The target was the endoribonuclease YbeY.

Target sequence: MTNKNTQITITGDLEGLLFSETDAQLLIDVLSELDQDLRDKIIGKSLNIAFMSSESIHELNTNFLNNDKPTNVLSFPATKEDNAEGILGDVAICPKIIKEESTLQNKLERDHLFHLIVHSLLHLAGFDHKENVEADLMESLEIRALKKIGIANPY

Starting minibinder: MTKKEKRRLEKELKFELAFKWLIRMLKEFKKSAKDEEDFEKGKETAMRIYRKMIRKIIEEFEEDEED

Structure prediction before any mutation:
Amino acid sequence: MTNKNTQITITGDLEGLLFSETDAQLLIDVLSELDQDLRDKIIGKSLNIAFMSSESIHELNTNFLNNDKPTNVLSFPATKEDNAEGILGDVAICPKIIKEESTLQNKLERDHLFHLIVHSLLHLAGFDHKENVEADLMESLEIRALKKIGIANPY
Amino acid sequence: MTKKEKRRLEKELKFELAFKWLIRMLKEFKKSAKDEEDFEKGKETAMRIYRKMIRKIIEEFEEDEED
Repeated sequence: MTNKNTQITITGDLEGLLFSETDAQLLIDVLSELDQDLRDKIIGKSLNIAFMSSESIHELNTNFLNNDKPTNVLSFPATKEDNAEGILGDVAICPKIIKEESTLQNKLERDHLFHLIVHSLLHLAGFDHKENVEADLMESLEIRALKKIGIANPY
Repeated sequence: MTKKEKRRLEKELKFELAFKWLIRMLKEFKKSAKDEEDFEKGKETAMRIYRKMIRKIIEEFEEDEED
């Protein structure tokens, strides 16, 4: 059974990172294979990924989103109404922070970026990591998805 | 300054910061865009995020004022 294609828009300066609509579709597909409820929330829905400067993502995080974690990626889920009409949401990414974290954590930039996109997709699907049980579930799904494409456990 | 006046000024500041963020993002997308179509896609994304920021500001201050 073939998965439905997602309408994917990528904007902004990737600053030398390699990432395409095909990569995003692959990540959506591997996540969709893990769980039927997850598939129903993400497959065939439009996704926008915007790469932005550290200043721009910092302003989003600090002034409007109140995030306790580093500001490498932020997720903006669609409303329930828009999701029912086929819109998954928006993802904001800072390539500079991804590169810095990859160096600090001794990871390939591609592997780190793919992990953060998978993480964002789970947030767009309604997952949360405010509680330990939900955090463990999210991490398990991330590990399983990344393994399917040859990326080592990021944790 | 009263608590109510401080909250009003905080709300106004957040709206101002949201607009400044929008302008910065539009400049970033203009600089990175390959062509006019690519820039239009960036504008649509920036506007969607901007509208969500505005909605969050409105909700944040409505909840506080009711109680």

The structures and effects described here are all model-based predictions, and none has been tested experimentally.

The first variant, A18Y, was predicted to bind much worse than the starting design, which served as the initial template. Neither alanine nor tyrosine at this helix 1 position held a contact with the target, yet the binder shifted. The larger ring may have been hard to accommodate.

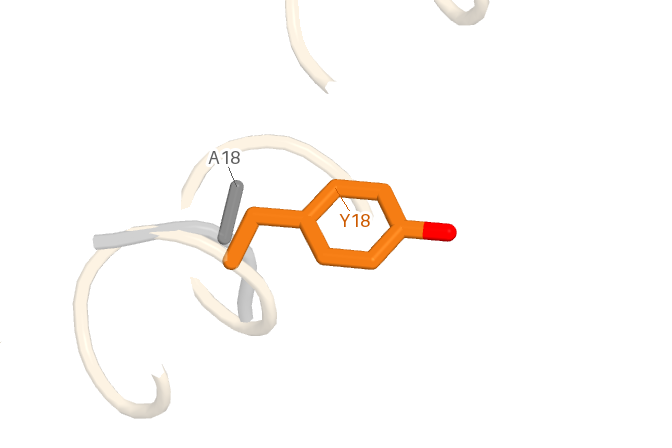
A18Y, with the old binder laid onto the new pose (old side chain gray, new orange; target residues are blue in close-ups, though none is near enough here). The close-ups each come from a single predicted structure, whose polar contacts are dashed; the text goes by what most predictions agree on, which may be fewer bonds.

M25Y, also in helix 1, was expected to reduce affinity sharply. Met25 had no stable partner, whereas Tyr25 rested against target Met52. The binder moved, bringing its Trp21 onto the same methionine and its Lys56 onto target Phe64. These added contacts did not explain the loss.

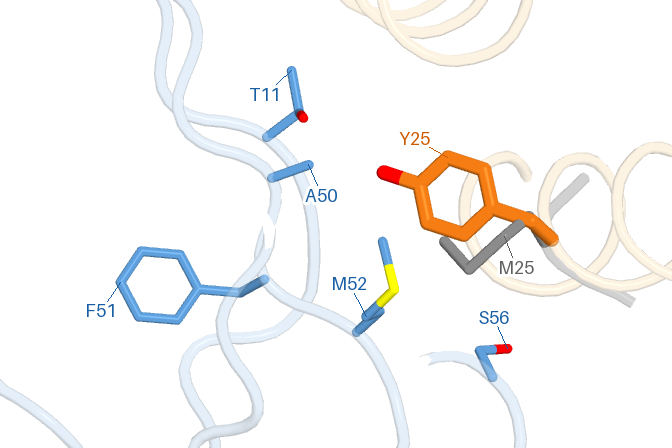
M25Y beside target Thr11, Ala50, Phe51, Met52 and Ser56.

With R48I in helix 2, binding was predicted to be worse. Arg48 had no persistent target contact in the template, and the isoleucine only grazed target Asp82 in a shifted pose. Giving up a positive charge near an acidic residue was a plausible cost.

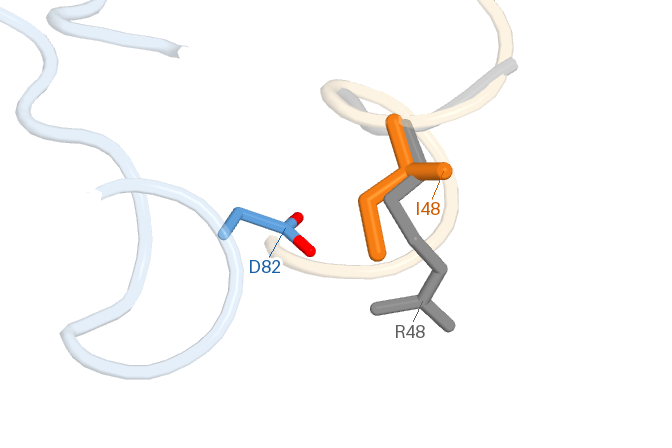
R48I near target Asp82, with the old binder superposed on the new pose.

S32T+G42A+I49L was also predicted to bind worse. Position 32 in helix 1 and positions 42 and 49 in helix 2 made no lasting contact with the target before or after, so neither the cause nor the responsible mutation could be identified.

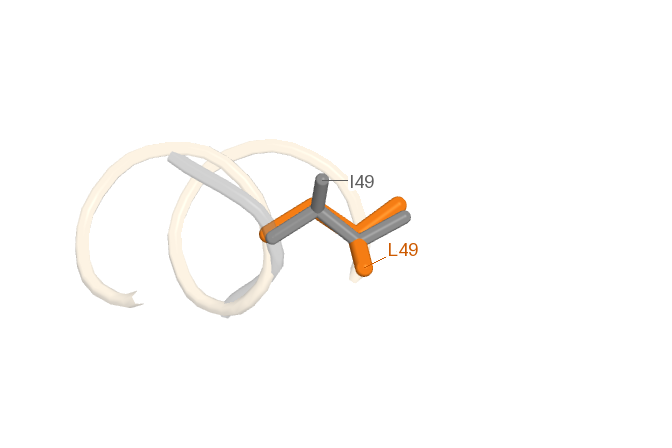
I49L, with the old binder laid onto the new pose and no target residue within drawing distance.

R24T+E28L+F29Y+R48K left predicted affinity about the same, and the template was kept. The three helix 1 positions remained unengaged, while Lys48 brushed target Asp82 as the pose shifted. Lysine preserved the charge that isoleucine had removed, which might explain why it was tolerated.

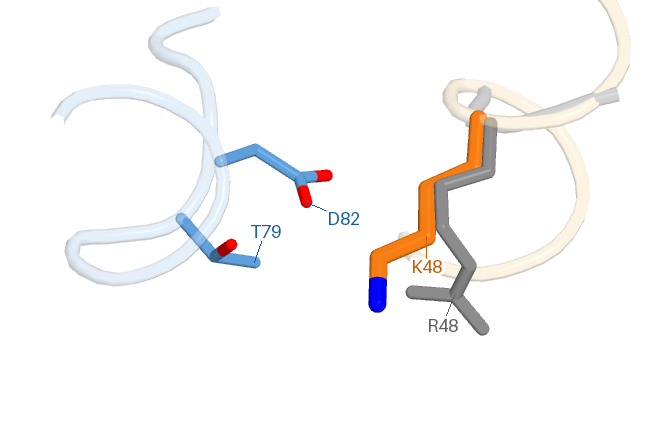
R48K near target Thr79 and Asp82, with the old binder superposed on the new pose.

M25A+I49M+I57F was expected to bind about as well as the template and was not retained. The binder shifted, but none of these positions, one in helix 1 and two in helix 2, held on to the target with either side chain.

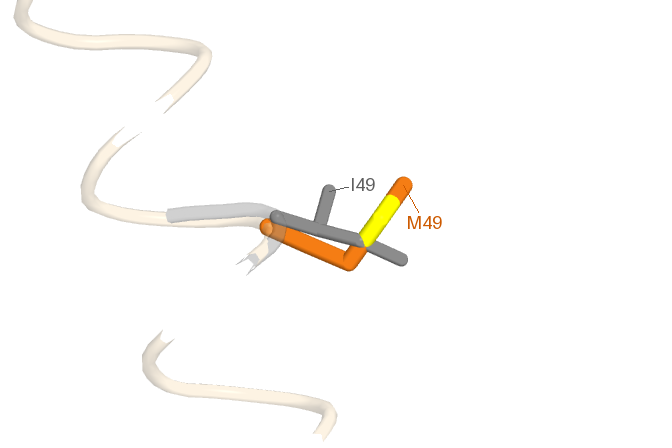
I49M, with the old binder laid onto the new pose and no target residue close enough to show.

F15Y was predicted to bind better and became the template. The mutation added a hydroxyl to an aromatic ring in helix 1. Neither Phe15 nor Tyr15 consistently touched the target, so direct contacts did not account for the gain; an indirect effect on how the binder sat was possible.

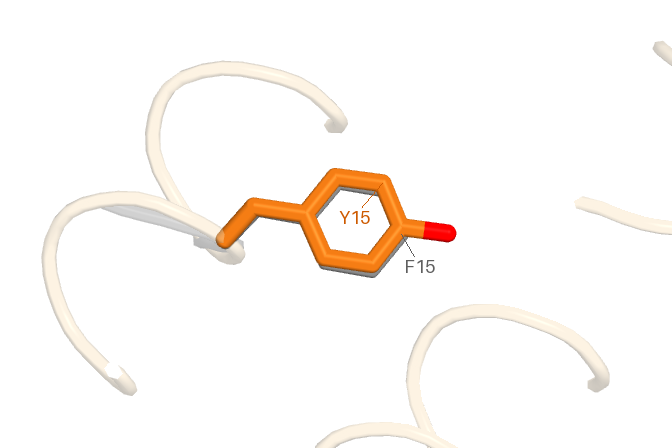
F15Y, with no target residue near enough to be drawn.

On this background, K56V made no appreciable difference to predicted binding and was set aside. Lys56 in helix 2 had lain against target Phe64, which the shorter valine scarcely reached. That contact apparently contributed little.

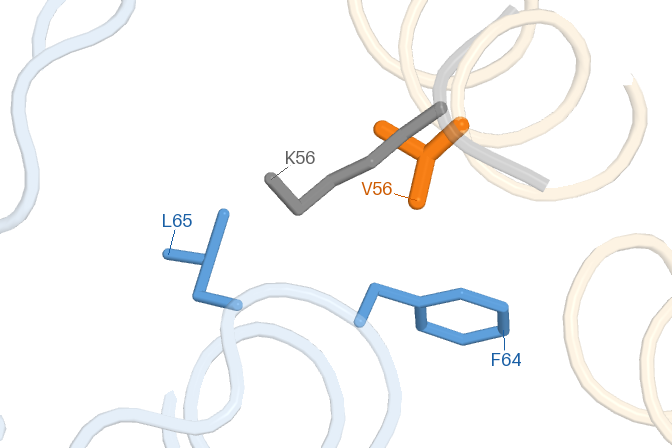
K56V beside target Phe64 and Leu65.

M25T+E28Y+R48L+K56Q was expected to reduce affinity greatly. In the F15Y template, binder Met25 packed against target Met52, binder Glu28 hydrogen-bonded to target Ser53 and Ser56, and binder Arg48 made a hydrogen bond to target Asn48 and a salt bridge to Asp90. The replacements found other arrangements: Thr25 bonded to target Ser56, Tyr28 to the backbone of target Asp13 and Phe51, and Leu48 leaned on target Phe76, while Gln56 only skimmed target Phe64. Binder Arg24 and Ser32 also lost their packing. The new interactions probably could not replace the original polar network, though no single mutation was isolated.

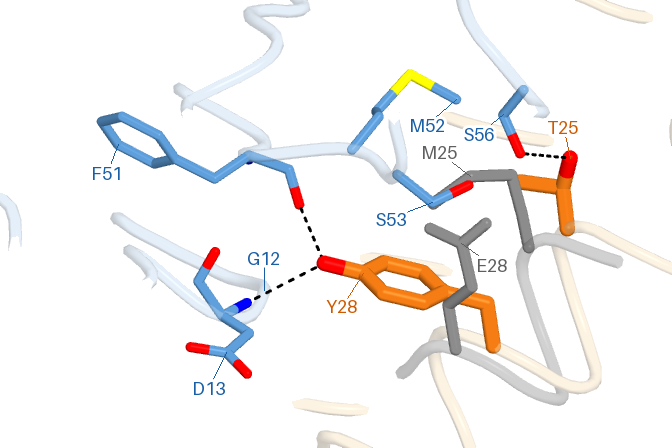
E28Y+M25T among target Gly12, Asp13, Phe51, Met52, Ser53 and Ser56.

A18Y+S32E+R48H was predicted to bind much worse, and the binder adopted a different pose. Ala18 had fitted against target Phe64, and Ser32 against target Gly12 and Asp13; neither replacement kept a contact. His48 hydrogen-bonded to target Asp82, with the salt bridge to Asp90 gone. Bulk at position 18, an acid placed near target Asp13 and the loss of arginine could each have contributed.

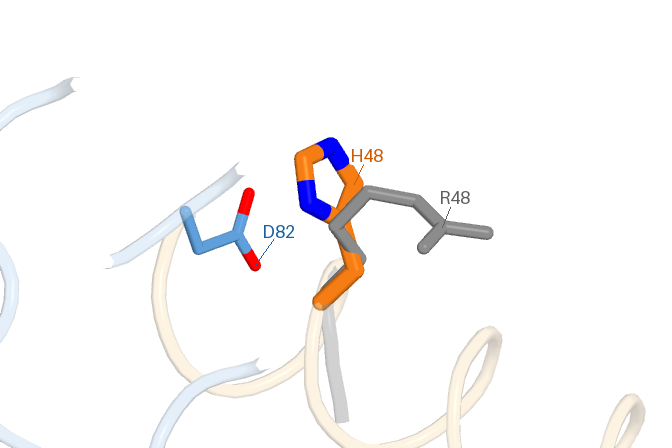
R48H near target Asp82, with the old binder laid onto the new pose.

For L17M+W21V+S32H, all in helix 1, the prediction was worse binding. Binder Trp21 had covered target Ser56 and Leu60 and donated a hydrogen bond to the Ser56 backbone, while binder Leu17 touched target Asn63. The variant docked differently, with all three positions disengaged. Valine has neither the broad face nor the ring NH of tryptophan, making it a reasonable suspect among the three.

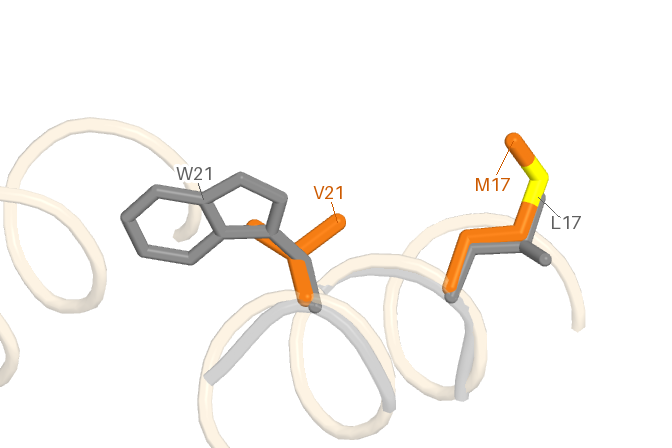
W21V+L17M, with the old binder superposed on the new pose and no target residue in range.

L17N+R24K+D38Q was expected to enhance affinity, and all three mutations were carried forward. In helix 2, Asp38 had hardly reached target Ile10 and Thr11, but the longer, neutral Gln38 hydrogen-bonded to the Ile10 backbone. Lys24 formed a salt bridge with target Glu55, where arginine had paired with Glu59, and Asn17 kept only a glancing contact with target Asn63. Binder Thr45 settled against target Asp90 as binder Lys52 lost its salt bridge there. The new backbone bond was an attractive explanation, but it was not tested separately.

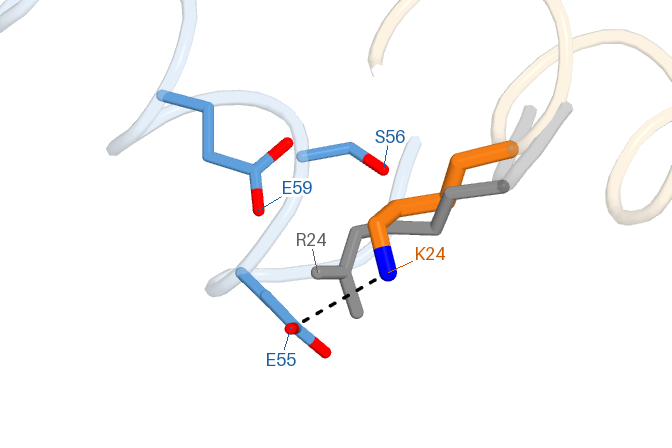
R24K beside target Glu55, Ser56 and Glu59.

K43V+T45S+I49M+K56V, all in helix 2, was predicted to bind better again and became the template. Where Thr45 had simply rested on target Asp90, Ser45 hydrogen-bonded to both Asn48 and Asp90 on the target's strands. Met49 kept the contact with target Phe76 but gave up those isoleucine had made with Leu60 and Asp90. Position 43 stayed out of contact, position 56 remained marginal, and binder Lys52 lost a bond to the backbone of target Pro77. The smaller serine may have placed its hydroxyl more favorably, although the gain belonged to the whole set.

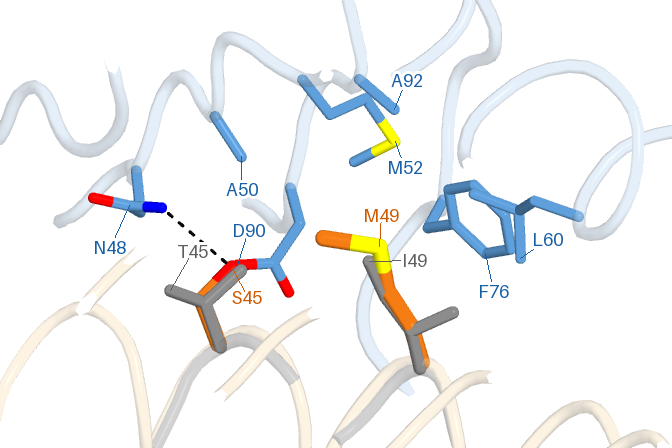
I49M+T45S with target Asn48, Ala50, Met52, Leu60, Phe76, Asp90 and Ala92.

S32T+R48D+R55L was expected to reduce affinity severely. Thr32 preserved the packing on target Gly12 and Asp13, and Leu55 lost only a faint contact with target Thr79. Asp48, however, put a negative charge beside target Asp90 in place of a salt bridge, making repulsion the likeliest cause. Binder Glu28 also lost its bonds to target Ser53, and extra hydrophobic packing by binder Trp21 and Met49 did not compensate.

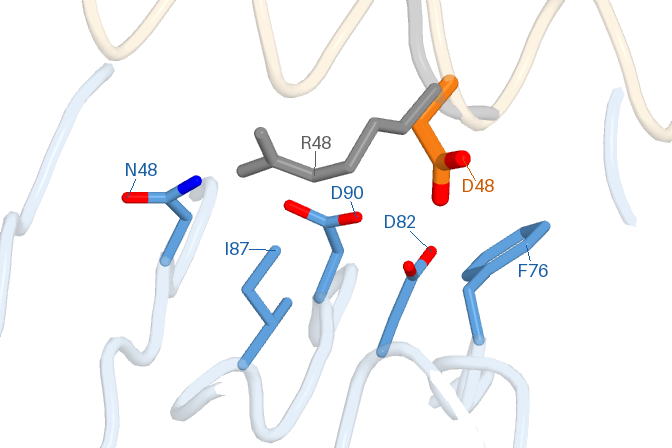
R48D among target Asn48, Phe76, Asp82, Ile87 and Asp90.

With E44A+M53Q+E63G, predicted binding was essentially unchanged, so the template stood. In helix 2, Met53 had packed against target Leu60 and Phe64; Gln53 kept Leu60 and traded Phe64 for a hydrogen bond to target Asn63. Binder Asn17 gained a backbone hydrogen bond with that same asparagine, and binder Lys24 gained packing on target Glu59. Positions 44 and 63 of the binder stayed off the interface.

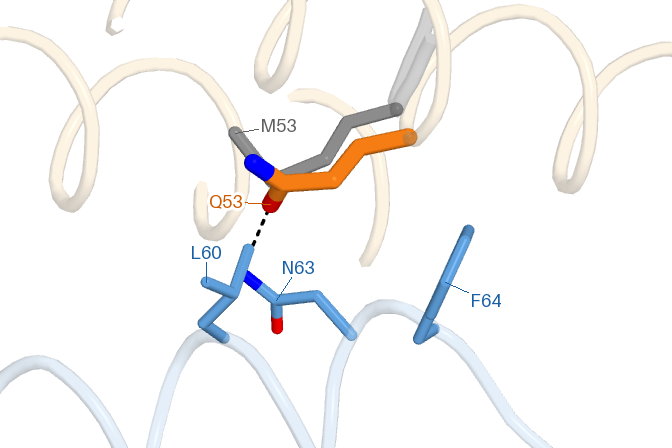
M53Q beside target Leu60, Asn63 and Phe64.

M53Q alone was predicted to bind much worse. The binder took a different pose, and Gln53 found nothing to replace methionine's contacts with target Leu60 and Phe64. This suggested that the patch favored a hydrophobic partner, with glutamine tolerated only in some backgrounds. The contacts did not reveal how removing two glutamates had offset the same mutation.

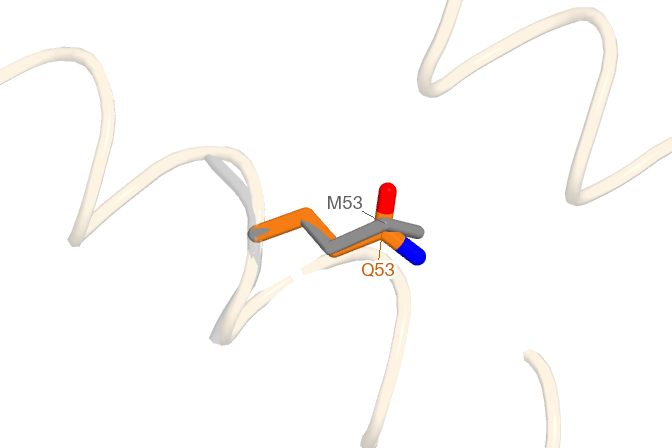
M53Q, with the old binder laid onto the new pose and no target residue close enough to draw.

K24N+Q38N+M49I was expected to leave affinity much as it was and was not adopted. Asn24 lost the salt bridges that lysine made in this template with target Glu55 and Glu59. Asn38 maintained the bond to the backbone of target Ile10, suggesting that either amide could serve, and Ile49 touched target Leu60 and Asp90 as well as Phe76. The broader packing may have balanced the lost charge pairs, or neither may have mattered much.

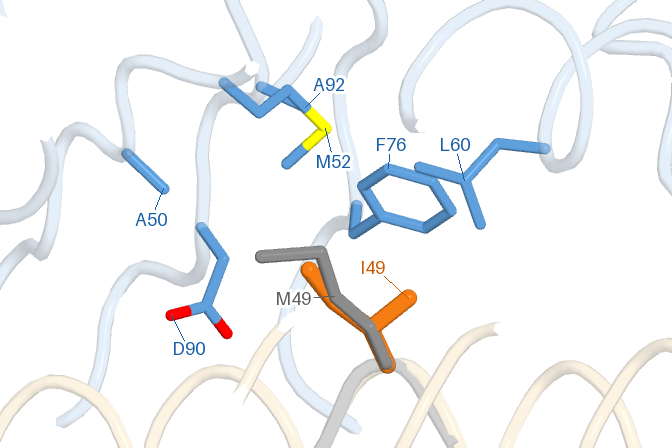
M49I among target Ala50, Met52, Leu60, Phe76, Asp90 and Ala92.

E28Q+E37D+Q38P was predicted to bind far worse. The binder could not be placed reliably, so its new contacts were unknown. In the template, binder Glu28 bonded to target Ser53 and Ser56 and binder Gln38 to target Ile10, while binder Glu37 merely grazed target Gln7. Proline lacks the side-chain amide and could have distorted helix 2, and neutralizing Glu28 might have weakened its hydrogen bonds.

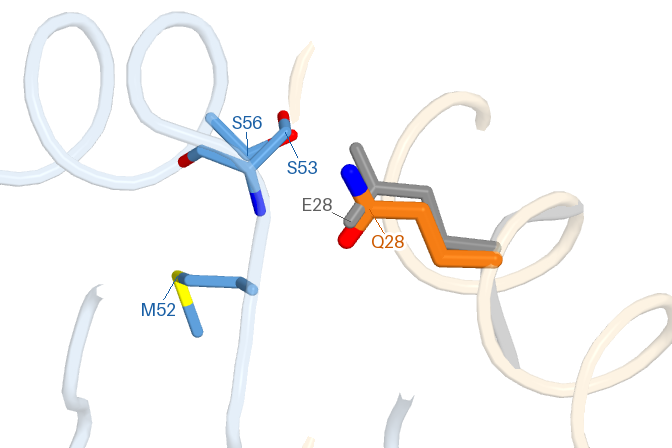
E28Q near target Met52, Ser53 and Ser56, with the variant laid onto the earlier design's pose.

E28D+F29I+E37D+M53S was expected to reduce affinity. Asp28 kept the charge but lost the bonds to target Ser53 and Ser56, presumably for lack of reach. Phe29 had spread over target Thr11, Gly12 and Ala50, whereas Ile29 only brushed Thr11. Ser53 of the binder made marginal contact with target Leu60 and Asn63, and Asp37 made none. Binder Lys24 also let go of target Glu55, although binder Ser32 gained a bond to the backbone of target Gly12. Every mutation shortened a side chain, and together they seemed to loosen the fit.

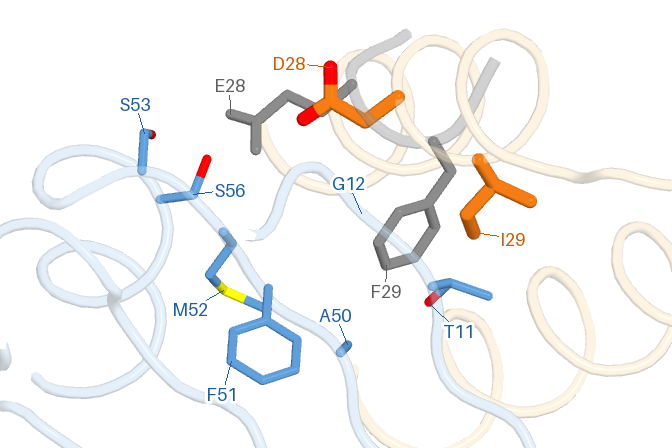
F29I+E28D with target Thr11, Gly12, Ala50, Phe51, Met52, Ser53 and Ser56.

The best design therefore carried F15Y+L17N+R24K+D38Q+K43V+T45S+I49M+K56V. It was predicted to bind far better than the starting design, and its interface was modelled with confidence.

Final sequence: MTKKEKRRLEKELKYENAFKWLIKMLKEFKKSAKDEEQFEKGVESAMRMYRKMIRVIIEEFEEDEED

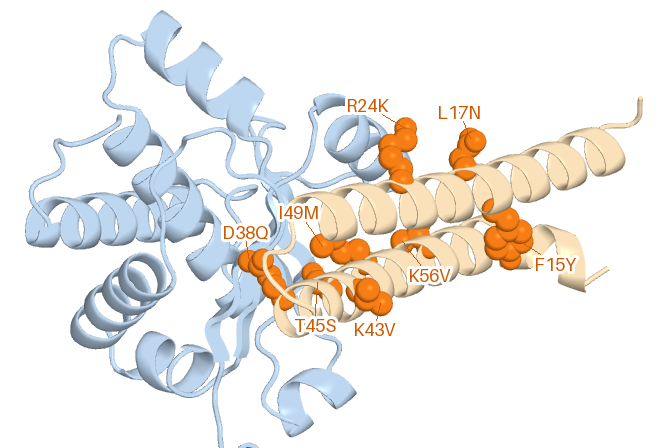
The final complex, with the target pale blue, the binder pale orange and side chains that differ from the start as orange spheres.

Overall, the predictions favored a binder that combined hydrophobic packing with polar groups of the right length and charge. On helix 1, this meant tryptophan at 21 against target Ser56 and Leu60, methionine at 25 against target Met52, and an aromatic ring at 29 over target Thr11, Gly12 and Ala50. Glutamate at 28 reached target Ser53 and Ser56, and a small residue at 32 fitted the target's Gly12–Asp13 loop. Lysine at 24 complemented target Glu55 and Glu59 but appeared replaceable. Tyrosine at 15 was the only individually demonstrated gain in predicted binding, despite making no direct contact.

On helix 2, the models favored an amide at 38 for the backbone of target Ile10, a small hydroxyl side chain at 45 for target Asn48 and Asp90, and a positive residue at 48 opposite Asp90. Methionine or isoleucine at 49 suited target Phe76, as methionine at 53 suited target Leu60 and Phe64. Binder Lys41, Arg51 and Lys52 added contacts with target Gln7, Asp82 and Phe76, respectively, but were never varied.

The predictions argued against tyrosine at binder position 18 or 25, isoleucine at 48 and glutamine alone at 53. With less certainty, because the mutations came in groups, they also disfavored an acid at 48, proline at 38 and shorter side chains at 21, 28 and 29.